Mutating a nanobody against a Rhodococcus ASCH domain-containing protein

The target was an ASCH domain-containing protein from Rhodococcus, with the sequence: MTGSETSTAPTRESVTVVTIDHRHGTTVTAHRTEQGAERALHDHATTWWHELADDPGPIPDEPSAAIEEYFARHPSDFRTTEVVELLD

The starting nanobody, numbered sequentially along its chain, was: EVQLAESGGGLVEPGGSLRLSCAASGRGVRILRMGWGRQAPGKQRELVATISSRGIIKYVDSVKGRFTISRDNAKNTVYLQMNSLKPEDTAVYYCNALYLDGSGEFLASWGQGTQVTVSS

Backbone model:
């Protein structure tokens, strides 16, 4: 009998919450992994890359580099990343 | 949804003090942290102080030592005590909340803002 209880035991969990403030609104997403949080930031950066300049240049291939460049260069967007514990 | 009501802004001389208040309301929500952002004309909005439901406090360097965030959990209210105000603190100050709604979705709200002007 393999453990049919490969089910996750209850644990105290945290999530990474990404808040992105863009001139059209604030988005909030929660992610169980750093990769998910990075994906959300990367999706935003690539979607709005054109706002960096009339000719903004190429998007870096590495997602973390694209994210860093986007938020460093964007005139008004900012992001926050928080680890939030799921306890009160 | 969380509704936020700010108050306490005004005109003050350099070196003066102001105390901002923000009351949060909403049914079926769990507030995870509250904070204050500010936006001066022609500048990006920045979060300047946050306080989590567990009492974890963070400030940006430009206000550290001058601003103090606190909360009254019974009233779902946060305060920002702003001391030693400088002209560069002039901005609209917005209350901000990060919360879970009734379905467990993470959401954020901003208040409508309160003007702080530091001028002689």
């Amino acid at each position: 009998m393999t453990g049919s209880e490969t089910s996750t035991a209850p644990t105290r969990e945290s999530v990474t919450v990404v808040t992105i403030d863009h001139r059209h609104g604030t988005t909030v997403t929660a992610h169980r992994t750093e990769q998910g949080a990075e994906r959300a930031l990367h999706d935003h950066a690539t979607t709005w890359w054109h706002e960096l300049a009339d000719d903004p240049g190429p998007i870096p291939d590495e997602p973390s580099a694209a994210i860093e460049e986007y938020f460093a260069r964007h005139p008004s967007d900012f992001r926050t990343t928080e680890v939030v514990e799921l306890l009160d | 949804e969380v509704q936020l009501a700010e108050s306490g802004g005004g005109l003050v001389e350099p070196g003066g003090s102001l105390r901002l208040s923000c009351a949060a309301s909403g049914r079926g929500v769990r507030i995870l942290r509250m904070g204050w952002g500010r936006q001066a004309p022609g500048k990006q909005r920045e979060l300047v102080a946050t306080i989590s439901s567990r009492g974890i406090i963070k400030y940006v360097d430009s206000v550290k030592g001058r601003f103090t965030i606190s909360r009254d959990n019974a009233k779902n209210t946060v305060y920002l005590q702003m001391n030693s105000l400088k002209p560069e603190d002039t901005a609209v100050y917005y209350c901000n909340a990060l919360y879970l709604d009734g379905s467990g979705e993470f959401l954020a709200s901003w208040g409508q803002g309160t003007q702080v002007t530091v001028s002689s």

All structures and effects on binding described here were predicted by computation, and none was measured.

Step 1 introduced R30Y in the binder's CDR1, and the predicted effect on binding was unfavorable. The mutation exchanged a flexible, positively charged side chain for an aromatic one. Neither version could be placed reliably on the target, so no contact explained the difference. The starting design remained the reference, the best design so far.

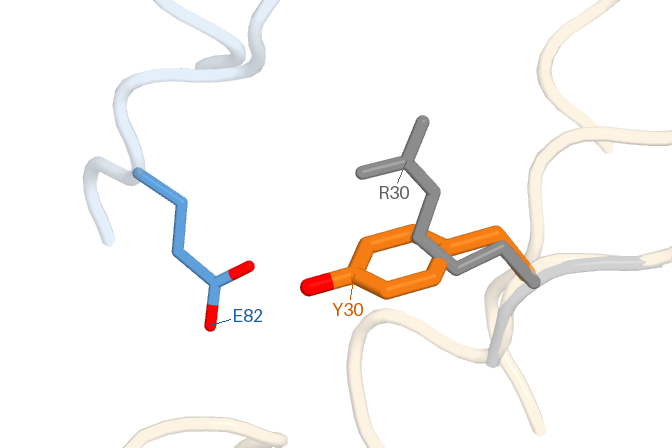
R30Y near target Glu82, with the old side chain in gray superimposed on the new one in orange and the target in blue. Each close-up shows one of several predicted models, with close polar atoms joined by dashes; a bond that most other predictions lack is treated as absent in the text.

With R33G, R54Q, F106I and L107F in step 2, the binder's engagement with the target was expected to be impaired. The set removed positive charges from CDR1 and CDR2 and moved an aromatic ring one place along CDR3. The binding mode stayed uncertain, leaving the cause unknown, and the mutations were dropped.

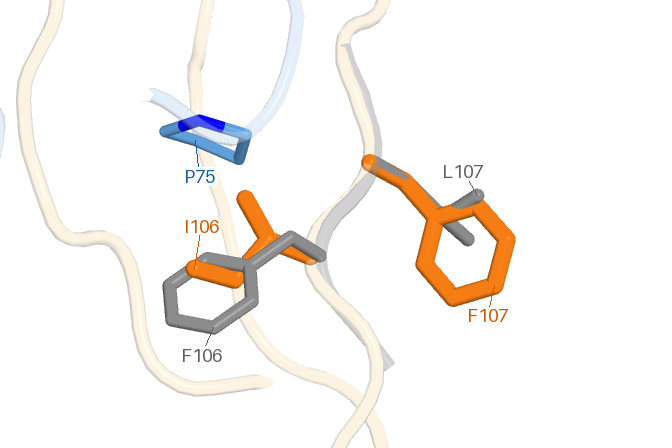
F106I and L107F in an overlay of the two binders, with target Pro75.

Step 3 combined R33L, R54L, L98N and L107E, which probably impaired binding, according to the prediction. CDR1 and CDR2 became more hydrophobic and CDR3 more polar, but again there was no dependable complex to interpret. The reference was unchanged.

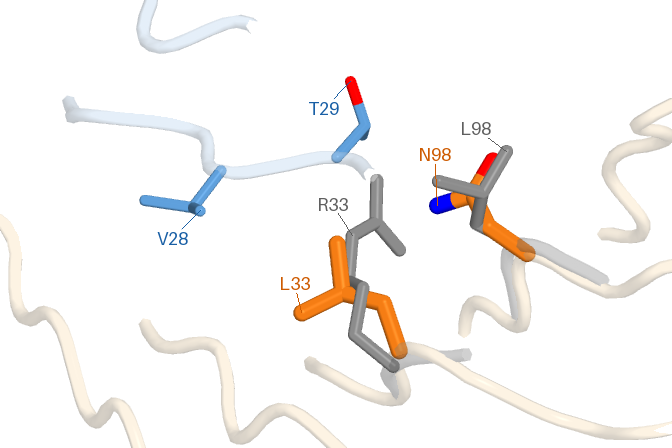
L98N and R33L in an overlay of the two binders, with target Val28 and Thr29.

Carrying R54S alone in step 4, the binder was predicted to bind more strongly. It now settled into a credible position, with Ser54 in CDR2 hydrogen bonded to target Glu85. Arginine might seem the natural partner for a glutamate, but a short hydroxyl side chain may have fitted where the long one could not. Elsewhere in this complex, binder Phe106 lay against a hydrophobic patch and binder Arg33 formed a salt bridge with target Glu82. This design became the reference.

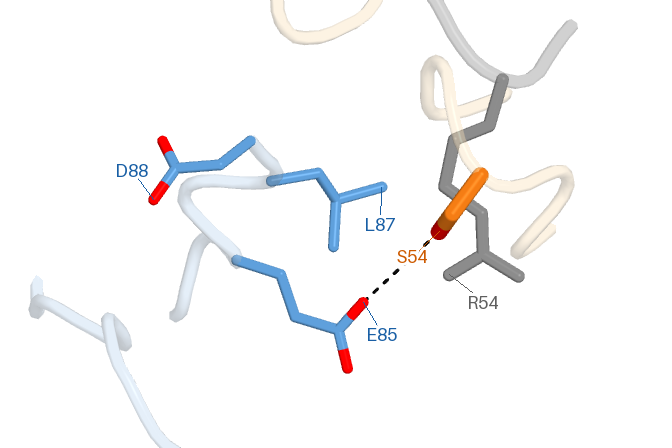
R54S with target Glu85, Leu87 and Asp88.

Step 5 made L32P, S54R, F106Y and A108L, and the computed effect was strongly unfavorable. In the reference, binder Leu32 rested on target Val84, Phe106 covered target Val15, Val17, Val28, Ala30 and Leu86, and Ala108 just grazed target Thr19, Thr26 and Val28. The variant had no well-defined placement. Restoring Arg54 undid the previous gain, but proline could also have distorted CDR1, and tyrosine brought a hydroxyl to a nonpolar surface. These effects could not be separated.

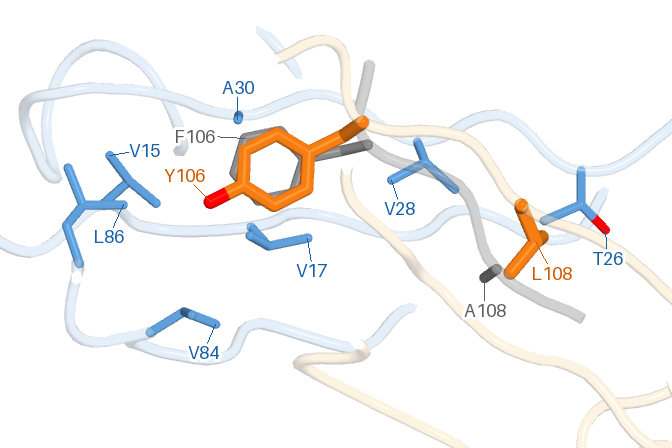
F106Y and A108L with target Val15, Val17, Thr26, Val28, Ala30, Val84 and Leu86.

When the reference took on S54H, F106M, L107F and A108W in step 6, its modelled engagement was greatly impaired. The set replaced the serine that bonded to target Glu85 and the ring that covered the hydrophobic patch. It also enlarged binder Leu107 and Ala108, both of which had only brushed target Val28. No reliable complex emerged, and either lost contacts or added bulk could have been responsible.

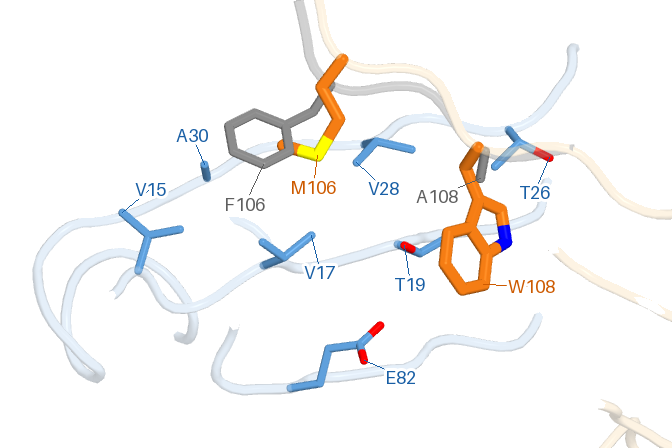
F106M and A108W overlaid on the reference complex, with target Val15, Val17, Thr19, Thr26, Val28, Ala30 and Glu82.

In step 7, R33T, S54T, I57A and F106L were predicted to weaken binding severely. Binder Ile57 had made no lasting contact, and threonine preserved a hydroxyl at position 54. However, Thr33 could not form the salt bridge with target Glu82, and Leu106 offered the target's valines less surface than phenylalanine had. These two were plausible reasons why the binder no longer docked convincingly, although the step isolated neither.

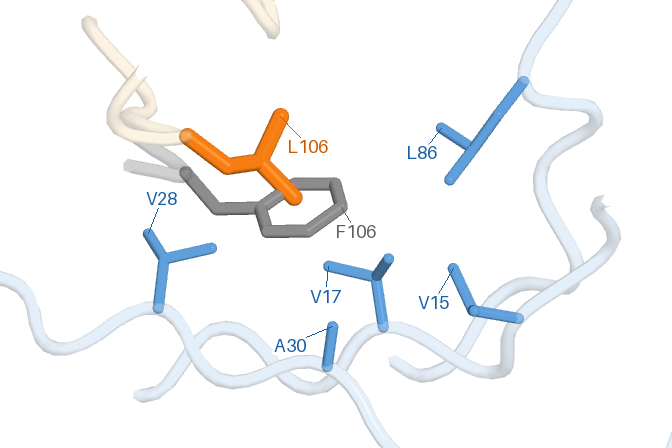
F106L overlaid on the reference complex, with target Val15, Val17, Val28, Ala30 and Leu86.

Given S53D, I57A, G102E and A108F in step 8, the binder was expected to bind more strongly. Where Ala108 had scarcely reached the target, Phe108 packed against target Thr19 and Thr26, strand residues whose methyl groups can support an aromatic ring. Binder Ser53 had skimmed target Leu87, whereas Asp53, Ala57 and Glu102 made no persistent contact.

The binder also shifted. Its Arg33 gained packing and a hydrogen bond with target Thr80, and its Gln44 traded a hydrogen bond to the backbone of target Phe71 for packing against Ser76. Binder Arg30 lost a hydrogen bond to the backbone of target Leu87, and binder Arg45 left target Phe78. Filling space at position 108 was an attractive explanation, but the gain belonged to the whole set, and all four mutations entered the reference.

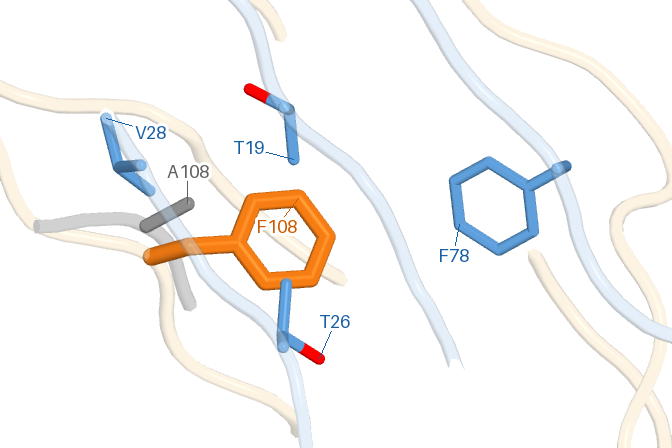
A108F with target Thr19, Thr26, Val28 and Phe78.

Step 9 tested R33Q, and the prediction was strongly unfavorable. Binder Arg33 had hydrogen bonded to target Thr19 and Thr80, packed against Thr80 and Glu82, and paired with the charge of Glu82. Glutamine can form hydrogen bonds but is shorter and neutral, and with it the binder had no trustworthy placement. Arginine's reach and positive charge therefore appeared important, and it was retained.

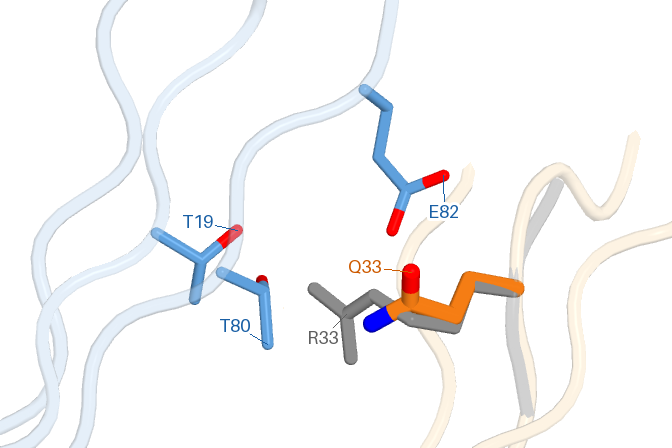
R33Q overlaid on the reference complex, with target Thr19, Thr80 and Glu82.

With F106Y in step 10, engagement was predicted to be impaired. Binder Phe106 had sat on target Val15, Val17, Ala30 and Val84, but the variant docked differently, with Tyr106 against target Glu62, Ser64 and Ala65. Burying a hydroxyl without a hydrogen-bonding partner is costly, which may explain why so small an addition disfavored the original site. Phe106 was kept.

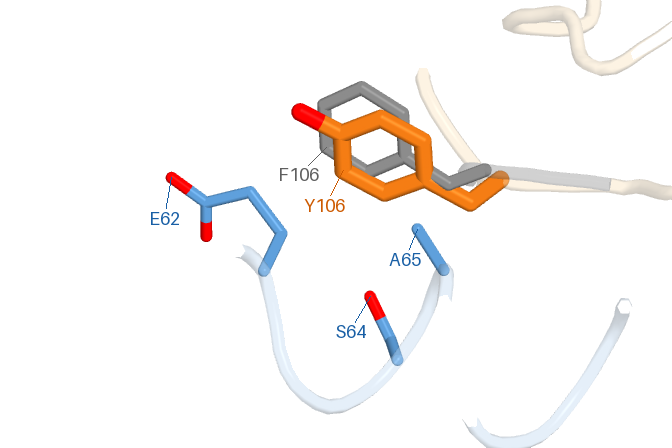
F106Y with target Glu62, Ser64 and Ala65, the reference binder superimposed on the variant.

Step 11 brought together T50I, L98F, F106Y and F108I, which sharply reduced computed binding. Binder Thr50 had no consistent partner, but Leu98 had packed against target Val17, Val28 and Glu82, and Phe108 against target Thr19 and Thr26. The set reshaped both packing residues and repeated the tyrosine already disfavored at position 106. No clear binding mode survived, and each mutation's share remained unknown.

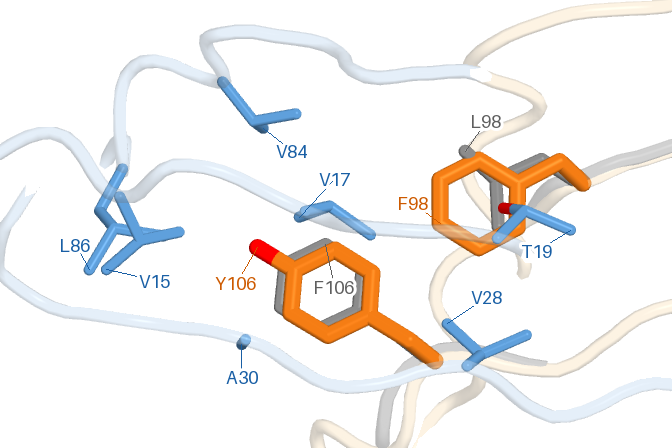
F106Y and L98F overlaid on the reference complex, with target Val15, Val17, Thr19, Val28, Ala30, Val84 and Leu86.

After I56D in step 12, the binder was predicted to hold the target more strongly. Neither isoleucine nor aspartate at this CDR2 position made steady contact with the target. Elsewhere, binder Phe108 gained packing against target Phe78, while binder Arg33 lost its hydrogen bond to target Thr80. The benefit may have been indirect, since contacts at position 56 did not explain it. Asp56 was carried forward in the new reference.

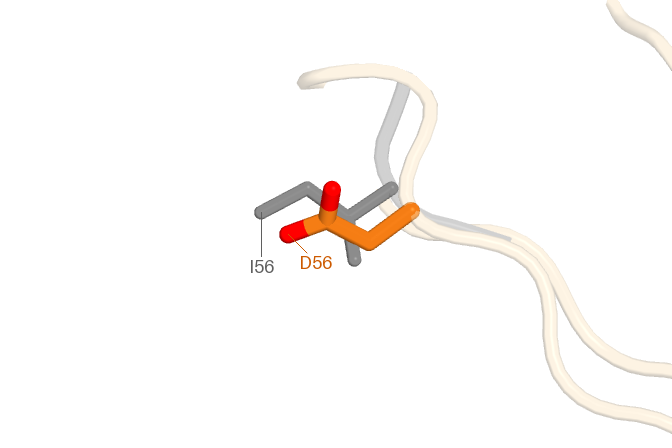
I56D, with no target residue near enough to be shown.

Step 13 introduced L98E, with a strongly unfavorable predicted effect. Binder Leu98 in CDR3 had nestled against target Val17 and Val28, and the glutamate variant could not be positioned with confidence. A carboxylate there would presumably have had to shed water beside nonpolar side chains, and might also have been repelled by target Glu82.

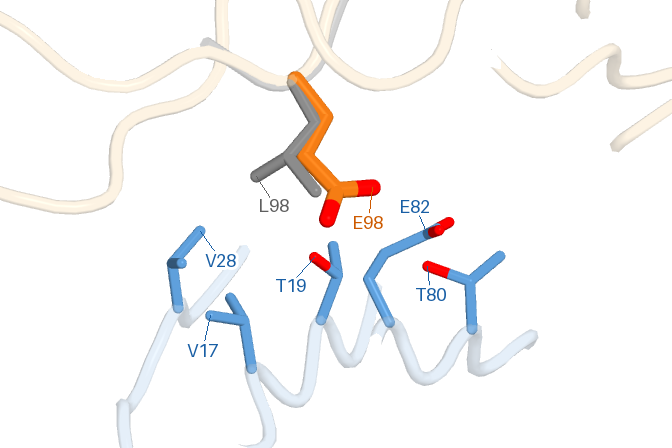
L98E overlaid on the reference complex, with target Val17, Thr19, Val28, Thr80 and Glu82.

When the reference took on F108H in step 14, its engagement was expected to be greatly impaired. Binder Phe108 had lain against target Thr19, Thr26 and Phe78, whereas histidine left the complex ill defined. Histidine is also a flat ring, but smaller and more polar, which suggested that this site favored a broad hydrophobic face.

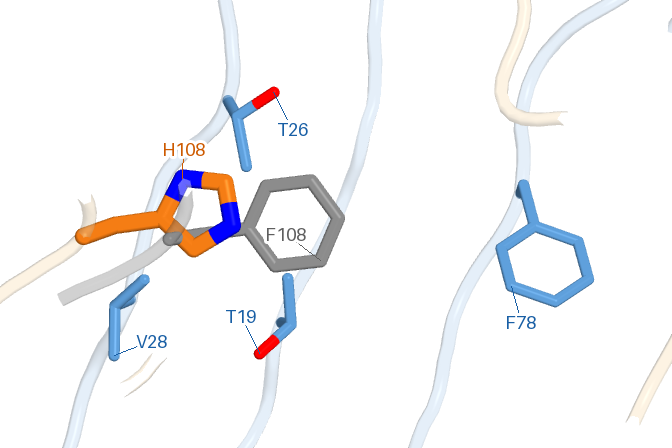
F108H with target Thr19, Thr26, Val28 and Phe78.

In step 15, R30F, L32Y, S52I and F106A severely weakened modelled binding. Binder Arg30 had hydrogen bonded to the backbone of target Glu85 and leaned on Leu87, while binder Leu32 met target Val84 and binder Ser52 lightly touched target Glu82. Phenylalanine could not supply arginine's hydrogen bond, and Ala106 lacked the ring that covered the hydrophobic patch. Either loss, or crowding at positions 32 and 52, might have accounted for the absence of a convincing complex.

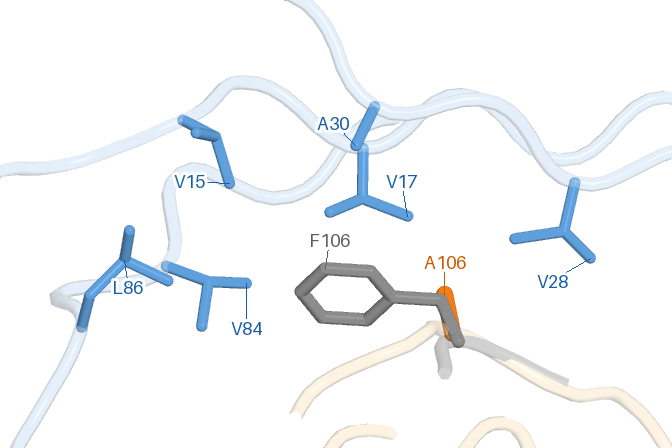
F106A overlaid on the reference complex, with target Val15, Val17, Val28, Ala30, Val84 and Leu86.

Carrying L98M in step 16, the binder was predicted to bind less strongly. Met98 kept the contact with target Val17 but met Glu82 in place of Val28, and binder Phe108 lost its packing against target Phe78. Methionine was better tolerated than glutamate, consistent with a nonpolar site, but branched leucine apparently fitted the valines better and stayed in the reference.

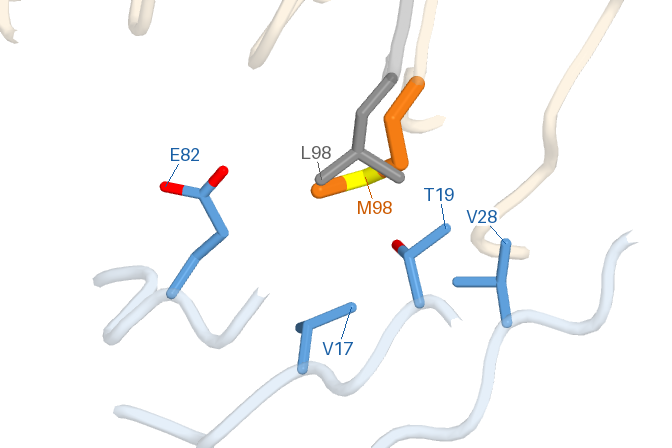
L98M with target Val17, Thr19, Val28 and Glu82.

Step 17 made F106L on its own, and the computed effect was strongly unfavorable. Without the ring that spanned target Val15, Val17, Ala30 and Val84, the binder found no dependable position. Hydrophobicity alone thus seemed insufficient. Together with the tyrosine result, this pointed to a need for a side chain that was large, flat and entirely nonpolar.

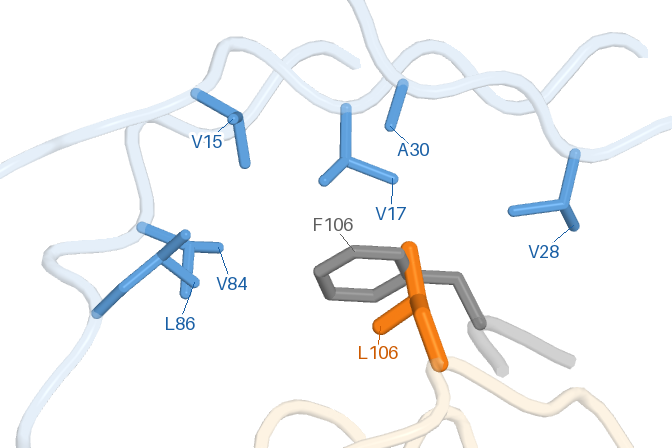
F106L with target Val15, Val17, Val28, Ala30, Val84 and Leu86.

The best design overall was the reference from step 12, which carried S53D, R54S, I56D, I57A, G102E and A108F. It was predicted to bind far better than the starting nanobody, with moderate confidence in the modelled interface.

Its sequence was: EVQLAESGGGLVEPGGSLRLSCAASGRGVRILRMGWGRQAPGKQRELVATISDSGDAKYVDSVKGRFTISRDNAKNTVYLQMNSLKPEDTAVYYCNALYLDESGEFLFSWGQGTQVTVSS

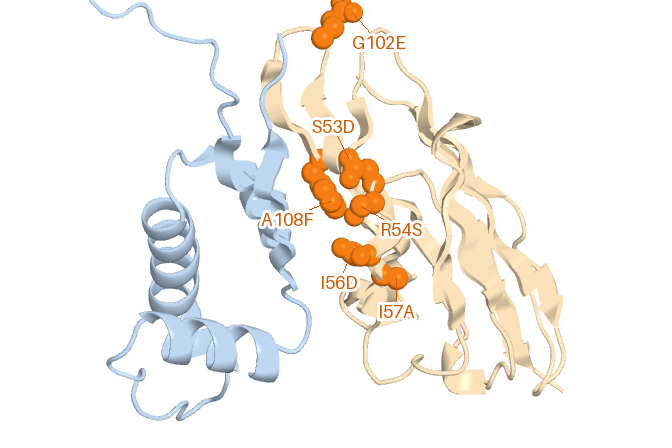
The whole final complex, with the target in pale blue, the binder in pale orange and the side chains that differ from the start as orange spheres.

The predictions favored a binder whose CDR3 covered the target's strands with closely fitting nonpolar side chains: phenylalanine at 106 on target Val15, Val17, Ala30 and Val84, leucine at 98 on target Val17 and Val28, and phenylalanine at 108 on target Thr19, Thr26 and Phe78. They also favored a long, positive arginine at binder position 33, paired with target Glu82. In CDR2, serine was preferred to arginine at 54 and aspartate to isoleucine at 56, although neither was among the final interface contacts.

Around this core, binder Arg30 and Leu32 held target Val84, Glu85 and Leu87. From the binder's framework, Leu47 and Trp110 packed against target Phe78, Gln44 met target Ser76, and Arg45 formed a salt bridge with target Asp21, though these framework positions were never varied. The predictions argued against neutralizing position 33, placing a negative charge or a flexible methionine at 98, shrinking or hydroxylating the ring at 106, and using a smaller, more polar ring at 108.